A protein surface made largely of loops poses a mixed chemical problem: exposed backbone needs hydrogen-bond partners, tryptophan and proline rings need nonpolar cover, and charges of both signs lie close by. The site considered here belongs to a cupin domain-containing protein from Actinomycetes, and the binder is an antibody Fv.

Target: MPDLYESDALTPKQAWDGVSVRLLSGQRMTMAIAELGPNVRVPRHRHDNEQIGTVIQGSARFVTDTESCELHAGGTYRLPGGIPHEVTAGTEGAVIVECFSPPRDDWDSLPEAPSGSLRWPTRPDWR

Starting binder: VH: EVQLQQSGPDLVKPGASVKISCKTSGYTSTYINYHWVKQSHGKSLEWIGGISSANGKTSYNQKFKDKATMTVDKSSSTGYMELRSLTSEDSAVYYCTRVQNPGGNSGFSDYWGQGTLVTVSS VL: DIQMTQTTSSLSASLGDRVTITCSASQGIKEYVNWYQQKPDGTVKLLIYYSDFLQSGVPSRFSGSGSGTDYSLTISNLEPEDIATYYCQQTSNGPPTFGGGTKLEIK

Modelled complex:
């Protein structure tokens, strides 16, 4: 059964301090829309899920053991499963769309974050 | 930097209740996941439970579900834990912590309050 | 509930020594292990999370390792400020549980 949503209809959840995520999970993957506050640091961590994403708005610095790169809107990344990584949002924060495979089942139990409008680029002429 | 400031020590009589506060400052998010931890004299640490400041949802260690009640006041950035029907076994230091939880049960307490000594006099 | 065992309750070592503190789980815990330092005055700090990640601001002489049921914390060059009790914690399943602690003293 397909699920069709506007992004704001997805309930935000708290993943890290200063990081809220809206999730859409299927059988084989999870898509997340992440909002990182200004200068928010996601501590160095790892997970078995492969992670691929793009920055939609703002900026974030991605750090692994072998490389570091600051990505702005349109920047893309792939983090193989098991690779330790850290993310720091720029002074304007960041909005990131990313996918995980296999699904992030560990995120099913995340607490709900306070409700609010998703920071998302608005282009009325596209709708 | 995040700081958790707990209320001062309490000397209480058996059968009474005590309410411990944990005020958070230096926080960049409006959400905090509070956990409470008990340490009896000379003993290890025991997890009591956790509460989300976002929606007040709680999770209790079964051992403490009839002893402790956790609440939050989001407007003052303060978490609370009330211990009821106190006995000498409840004499301990109680810590509040902030927990980073990147998914399910994989959390860690990255900031700790200074602890609150509760002494139940017989 | 998962039991965490620190078989060494007290340990003495000299300044500059390499010290290893161990922790065993009653079942596999998938590296969901944290290490905490409790100073004599009762203050508690996170040292290591997820088995081997160093918390920001913690000296690099601290490191963690392990897998399955067996985990350890290593201090590579013991300093006077490292007088403390060290606790492991699992967060893999059920209520989070702590080891009994290892008190470290410097000769």
């Amino acid at each position: 059964m397909p699920d069709l949503y506007e992004s704001d209809a997805l309930t935000p959840k708290q993943a890290w301090d200063g990081v809220s995520v809206r999730l859409l999970s299927g059988q084989r993957m999870t898509m997340a829309i992440a909002e990182l506050g200004p200068n928010v640091r996601v501590p160095r961590h790892r997970h078995d899920n492969e992670q691929i994403g793009t920055v939609i708005q703002g900026s974030a610095r991605f750090v692994t053991d072998t490389e570091s790169c600051e990505l702005h809107a349109g920047g893309t990344y792939r983090l193989p499963g098991g690779i330790p990584h850290e993310v720091t949002a720029g002074t304007e924060g960041a909005v990131i769309v990313e996918c995980f495979s296999p699904p992030r089942d560990d995120w099913d139990s995340l607490p709900e974050a306070p409700s609010g409008s998703l920071r998302w680029p608005t282009r009325p002429d596209w709708r | 930097e995040v700081q958790l400031q707990q209320s001062g020590p309490d000397l209480v009589k058996p059968g009474a209740s005590v309410k411990i506060s944990c005020k958070t400052s230096g926080y960049t998010s409006t959400y905090i996941n509070y956990h409470w931890v008990k340490q009896s004299h000379g003993k290890s640490l025991e997890w009591i439970g956790g509460i989300s400041s976002a929606n007040g949802k709680t999770s209790y260690n079964q051992k403490f579900k009839d002893k402790a009640t956790m609440t939050v006041d989001k407007s003052s950035s303060t978490g609370y834990m009330e211990l009821r029907s106190l006995t000498s076994e409840d004499s301990a230091v109680y810590y509040c912590t902030r927990v980073q939880n990147p998914g399910g049960n994989s959390g860690f307490s990255d900031y700790w309050g200074q602890g609150t000594l509760v002494t139940v006099s017989s | 509930d998962i039991q965490m065992t620190q078989t060494t309750s007290s340990l003495s070592a000299s300044l500059g020594d390499r010290v290893t503190i161990t922790c065993s789980a009653s079942q596999g815990i998938k590296e969901y292990v944290n290490w905490y330092q409790q100073k004599p005055d009762g203050t508690v700090k996170l040292l290591i999370y997820y088995s081997d990640f160093l918390q920001s601001g913690v000296p690099s002489r601290f490191s963690g390792s392990g897998s399955g049921t067996d985990y350890s914390l290593t201090i590579s060059n013991l300093e006077p400020e490292d007088i403390a009790t060290y606790y492991c914690q699992q967060t893999s399943n059920g209520p989070p549980t702590f080891g009994g602690g290892t008190k470290l003293e410097i000769k």

All structures and outcomes are computed, and none has been measured. H: and L: mark the binder's heavy and light chains, each numbered sequentially, while unprefixed residues belong to the target. Each variant is compared with the reference, the best design so far, which is initially the starting binder.

## Variant 1: H:102 and L:53

With P to L at position H:102 and F to L at position L:53, the interface is predicted to be less stable. In the reference, H:P102 in CDR-H3 lies against W16, and L:F53 in CDR-L2 covers R44, H45, R46 and P84. Leucine offers neither proline's rigidity nor an aromatic face, but the variant has no reliable pose, so the cause is uncertain.

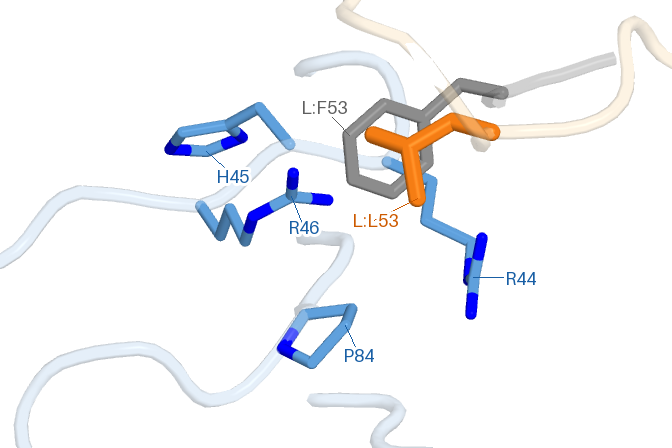
F to L at position L:53 beside R44, H45, R46 and P84, with the old side chain gray, the new one orange and the target blue. Throughout, dashed lines are the polar contacts of just the one model drawn; only those that persist from model to model count as bonds in the text.

## Variant 2: H:55 and H:101

After N to L at position H:55 and N to E at position H:101, the modelled binder holds the target more loosely. The leucine in CDR-H2 presses on E112, which asparagine only grazed, while H:101 stays peripheral. Nonpolar cover may suit a carboxylate poorly, though either mutation could be responsible.

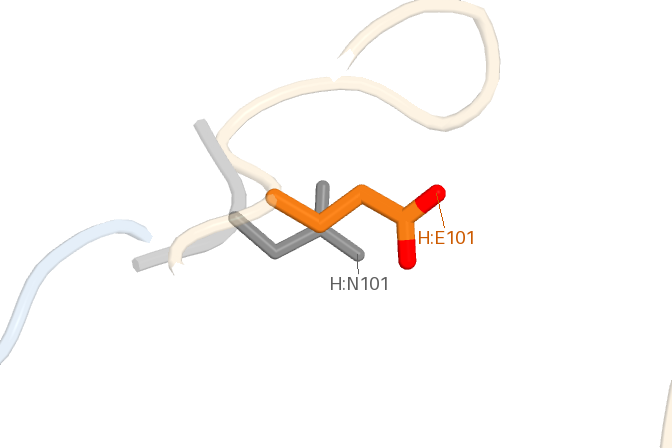
N to E at position H:101, with no target residue near enough to draw.

## Variant 3: H:52 and H:54

CDR-H2 is changed by S to N at position H:52 and A to V at position H:54, and predicted binding is enhanced. Both original residues scarcely reach the target. Now H:N52 meets P111 and hydrogen-bonds to the E112 backbone, while H:V54 rests on E112, A113 and P114. Hydrogen bonds also appear from H:N33 to Q14 and from H:N55 to E112. Slightly larger side chains apparently close a gap, and the pair enters the reference together.

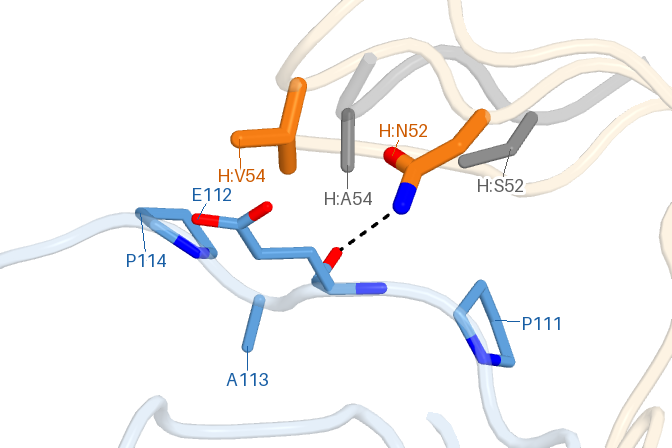
S to N at position H:52 and A to V at position H:54, beside P111 to P114.

## Variant 4: H:100 and H:105

With Q to G at position H:100 and N to I at position H:105, the computed interface is far less stable. H:Q100 lay against W16 and hydrogen-bonded to the D17 backbone, and H:N105 touched D106. Removing both amides plausibly deprives CDR-H3 of support, but no dependable pose emerges to confirm this.

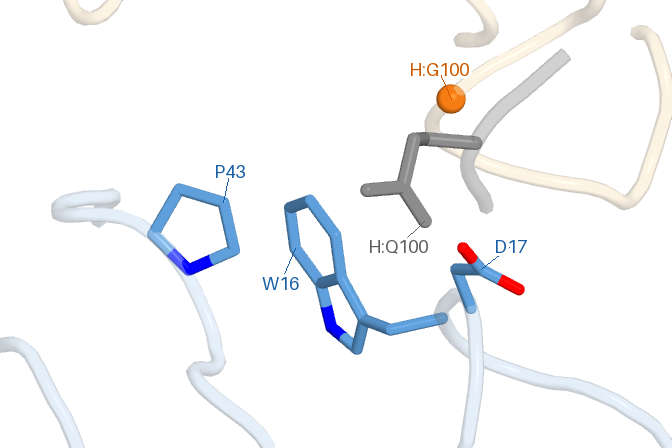
Q to G at position H:100, near W16, D17 and P43.

## Variant 5: L:32 and L:53

After Y to R at position L:32 and F to Y at position L:53, the binder is expected to hold far more loosely. L:Y32 had no steady contact, whereas L:F53 covered R44 to R46. The added charge might repel these arginines, or the hydroxyl might crowd them; the variant cannot be placed reliably enough to tell.

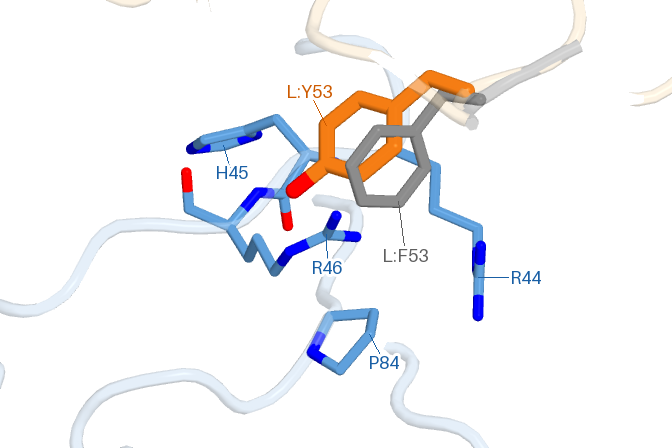
F to Y at position L:53, laid onto the earlier pose beside R44, H45, R46 and P84.

## Variant 6: H:30 and H:98

The mutations T to F at position H:30 and R to Q at position H:98 impair predicted binding. The new ring in CDR-H1 reaches G18 and V19, but neutral glutamine gives up the salt bridge from H:R98 to D17, and H:N33 leaves P111. The added packing seems not to repay these losses.

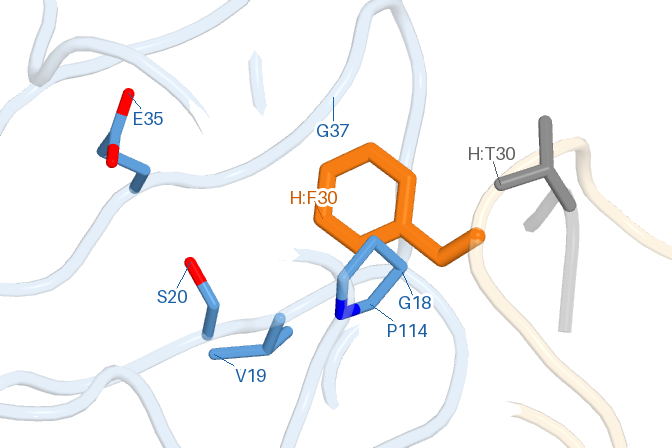
T to F at position H:30, near G18, V19 and P114.

## Variant 7: H:102

With P to G at position H:102, the modelled interface is more stable. Proline rested on P111 in the reference. Glycine instead hydrogen-bonds through its backbone to the A15 backbone and to R104 and W107. Having no side chain, and an NH that proline lacks, it probably lets CDR-H3 settle closer. This evidently outweighs lost contacts with Q14, S109 and H45, and the variant becomes the reference.

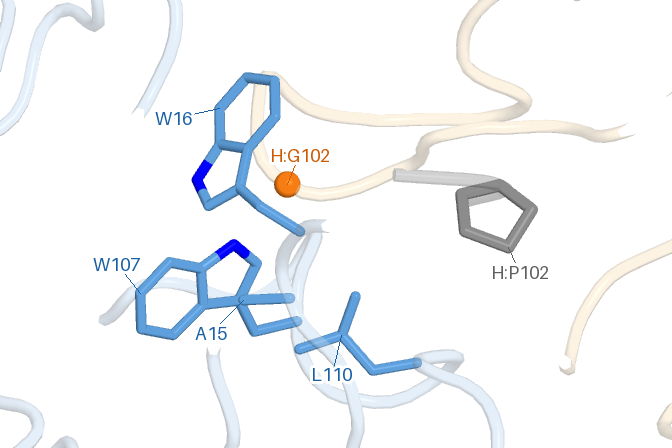
P to G at position H:102, with the old binder laid onto the new pose near A15, W16 and W107.

## Variant 8: H:31

After Y to K at position H:31, the predicted hold is much looser. Tyrosine had no steady contact in the reference, whereas lysine reaches P114 and H:T28 gains a hydrogen bond to D17. H:N55 loses its bond to E112, but the contacts do not readily explain so large a decline.

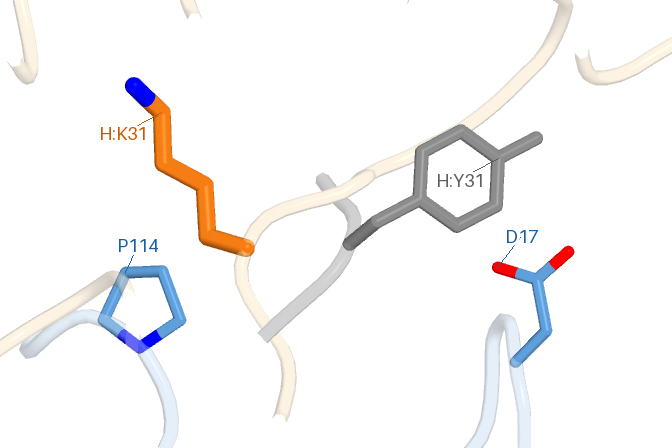
Y to K at position H:31, near D17 and P114.

## Variant 9: H:52 and H:98

Making N to D at position H:52 and R to N at position H:98 severely impairs computed binding. Aspartate keeps the bond to the E112 backbone but brings a negative charge near that acid. H:N98 loses steady contact with D17, and with it the salt bridge. Either electrostatic change could be costly, despite new CDR-H1 contacts with Q14, D17 and G18.

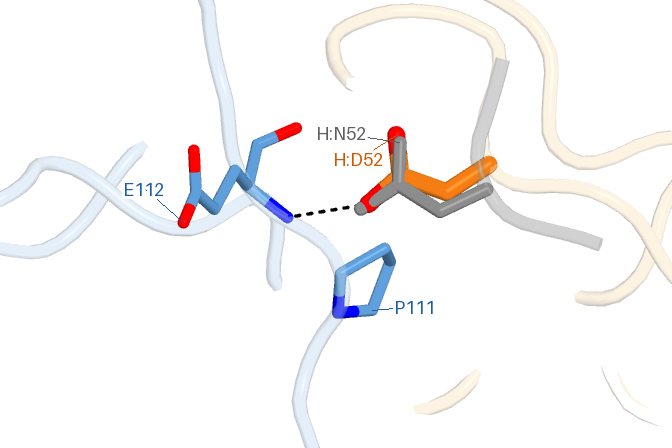
N to D at position H:52, beside P111 and E112.

## Variant 10: H:31 and H:102

With Y to M at position H:31 and G to K at position H:102, the interface is predicted to be much less stable. Methionine, like tyrosine, finds no steady partner. Lysine lies against W16 but forfeits glycine's backbone hydrogen bonds, the more visible loss.

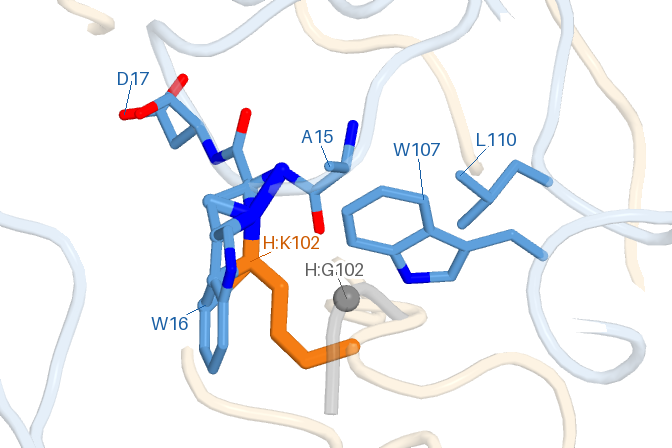
G to K at position H:102, near A15, W16 and W107.

## Variant 11: H:102

After G to F at position H:102, the modelled binder holds far more loosely. The ring meets W16 and H45, and H:G104 bonds to the D106 backbone, but glycine's hydrogen bonds vanish, as does that from H:N55 to E112. Aromatic packing appears a poor substitute for close backbone approach.

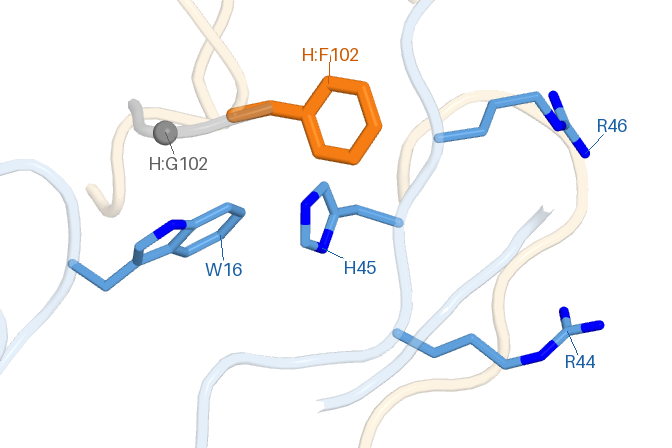
G to F at position H:102, with the old binder laid onto the new pose near W16 and H45.

## Variant 12: H:102

The mutation G to V at position H:102 sharply impairs predicted binding. Valine touches W16, the bonds to A15, R104 and W107 disappear, and H:Q100 no longer packs against D17. Even a compact side chain seems to obstruct the fit.

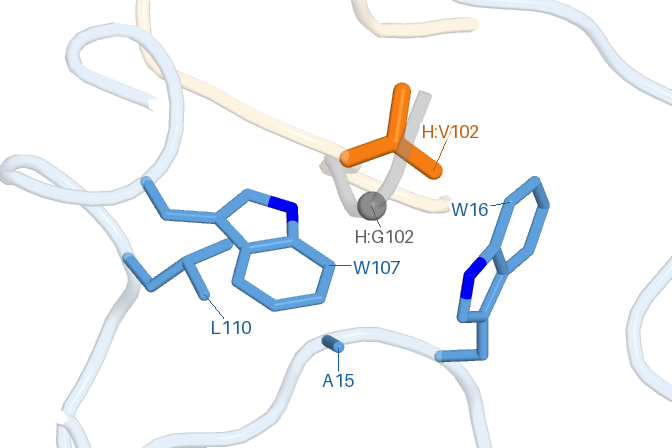
G to V at position H:102, near A15, W16 and W107.

## Variant 13: H:102 and H:108

With G to N at position H:102 and F to Y at position H:108, the computed interface is far less stable. Asparagine hydrogen-bonds to W16 in place of glycine's backbone contacts. H:Y108 only brushes W16, which phenylalanine packed against, so both mutations may contribute.

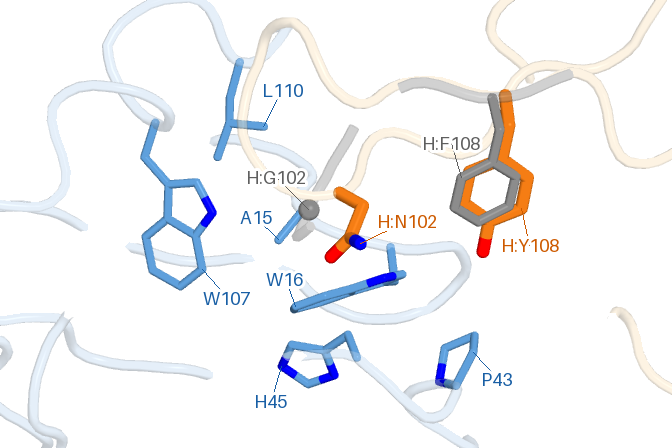
G to N at position H:102 and F to Y at position H:108, near A15, W16, P43 and W107.

## Variant 14: H:101

After N to V at position H:101, the binder is expected to hold about as tightly as the reference. Valine rests on P111, where asparagine skimmed A15, L110 and P111. This contact seems to add little, and asparagine stays.

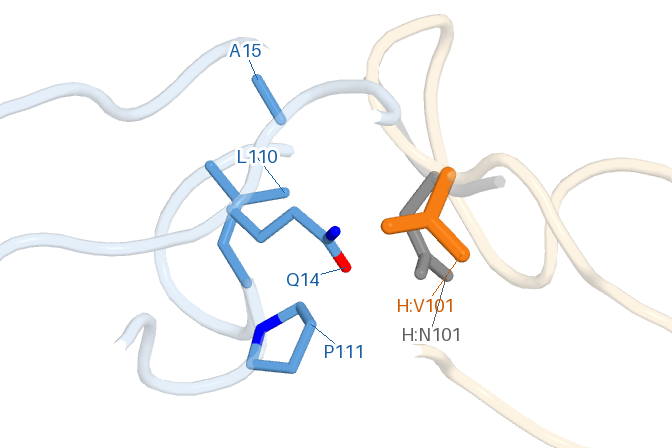
N to V at position H:101, near A15, L110 and P111.

## Variant 15: H:30

The mutation T to E at position H:30 has no net effect on predicted binding. The backbone bond from H:30 to Q14 goes, while H:T28 and H:S29 gain bonds to D17, and H:S29 to Q14. These exchanges may cancel, and threonine is retained.

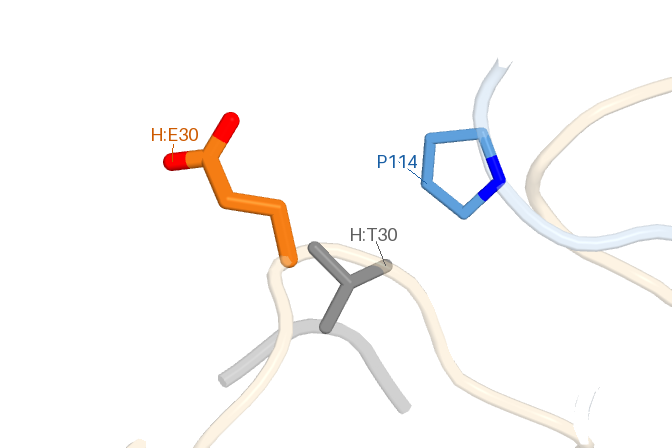
T to E at position H:30, near P114.

## Variant 16: H:54 and H:102

With V to A at position H:54 and G to F at position H:102, the modelled interface is much less stable. Alanine keeps P114 but loses E112 and A113, while phenylalanine again trades backbone bonds for packing on W16 and H45. Phenylalanine alone caused a large decline, so alanine's share is unknown.

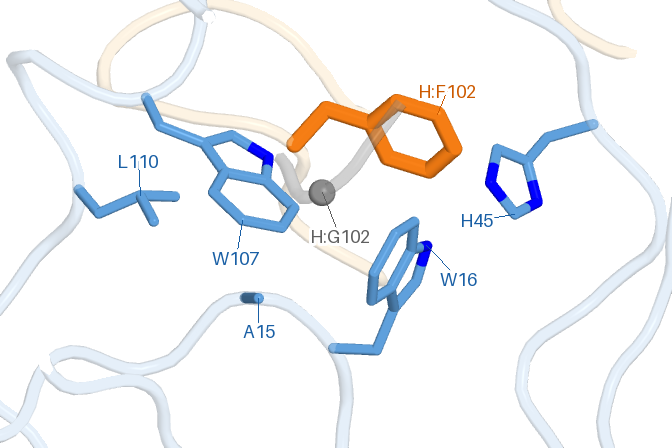
G to F at position H:102, near A15, W16, H45 and W107.

## Variant 17: H:31 and H:34

After Y to F at position H:31 and Y to I at position H:34, the binder is predicted to hold more tightly. Neither tyrosine had a steady contact. H:F31 now lies on P114, a suitable nonpolar partner, while H:I34 could act only indirectly. H:T28 and H:S29 gain the bonds seen in variant 15, which brought no net benefit there. The two mutations are kept, their contributions unresolved.

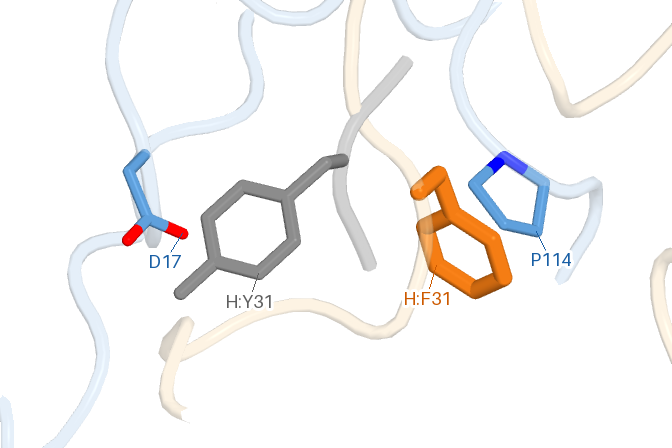
Y to F at position H:31, near D17 and P114.

## What the target asks of a binder

The best design carries H:F31, H:I34, H:N52, H:V54 and H:G102, and is predicted to bind far better than the starting Fv.

Final binder: VH: EVQLQQSGPDLVKPGASVKISCKTSGYTSTFINIHWVKQSHGKSLEWIGGINSVNGKTSYNQKFKDKATMTVDKSSSTGYMELRSLTSEDSAVYYCTRVQNGGGNSGFSDYWGQGTLVTVSS VL: DIQMTQTTSSLSASLGDRVTITCSASQGIKEYVNWYQQKPDGTVKLLIYYSDFLQSGVPSRFSGSGSGTDYSLTISNLEPEDIATYYCQQTSNGPPTFGGGTKLEIK

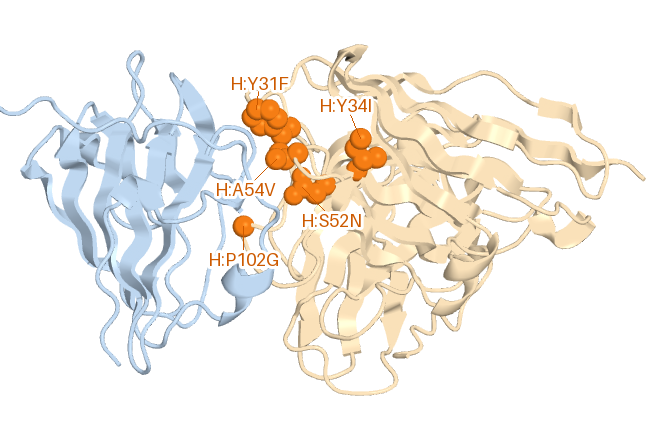
The final complex, with the target pale blue, the binder pale orange and side chains that differ from the start as orange spheres.

The predictions favor glycine at H:102, where the backbone can bond to A15, R104 and W107; every replacement tried fares worse. Nearby, they favor arginine at H:98 opposite D17, and H:Q100 and H:F108 against W16, although these were changed only in paired mutations.

Along P111 to P114, the favored combination is neutral amides at H:52 and H:55 for hydrogen bonding, with nonpolar valine at H:54 and phenylalanine at H:31 for packing. The basic stretch from R44 to R46 is met by L:Y49 and L:F53, with the untested acids L:E31 and L:D52 paired to R46.

The predictions argue against lysine at H:31, removing the positive charge facing D17, and above all giving up the backbone hydrogen bonds at H:102 for additional side-chain contact.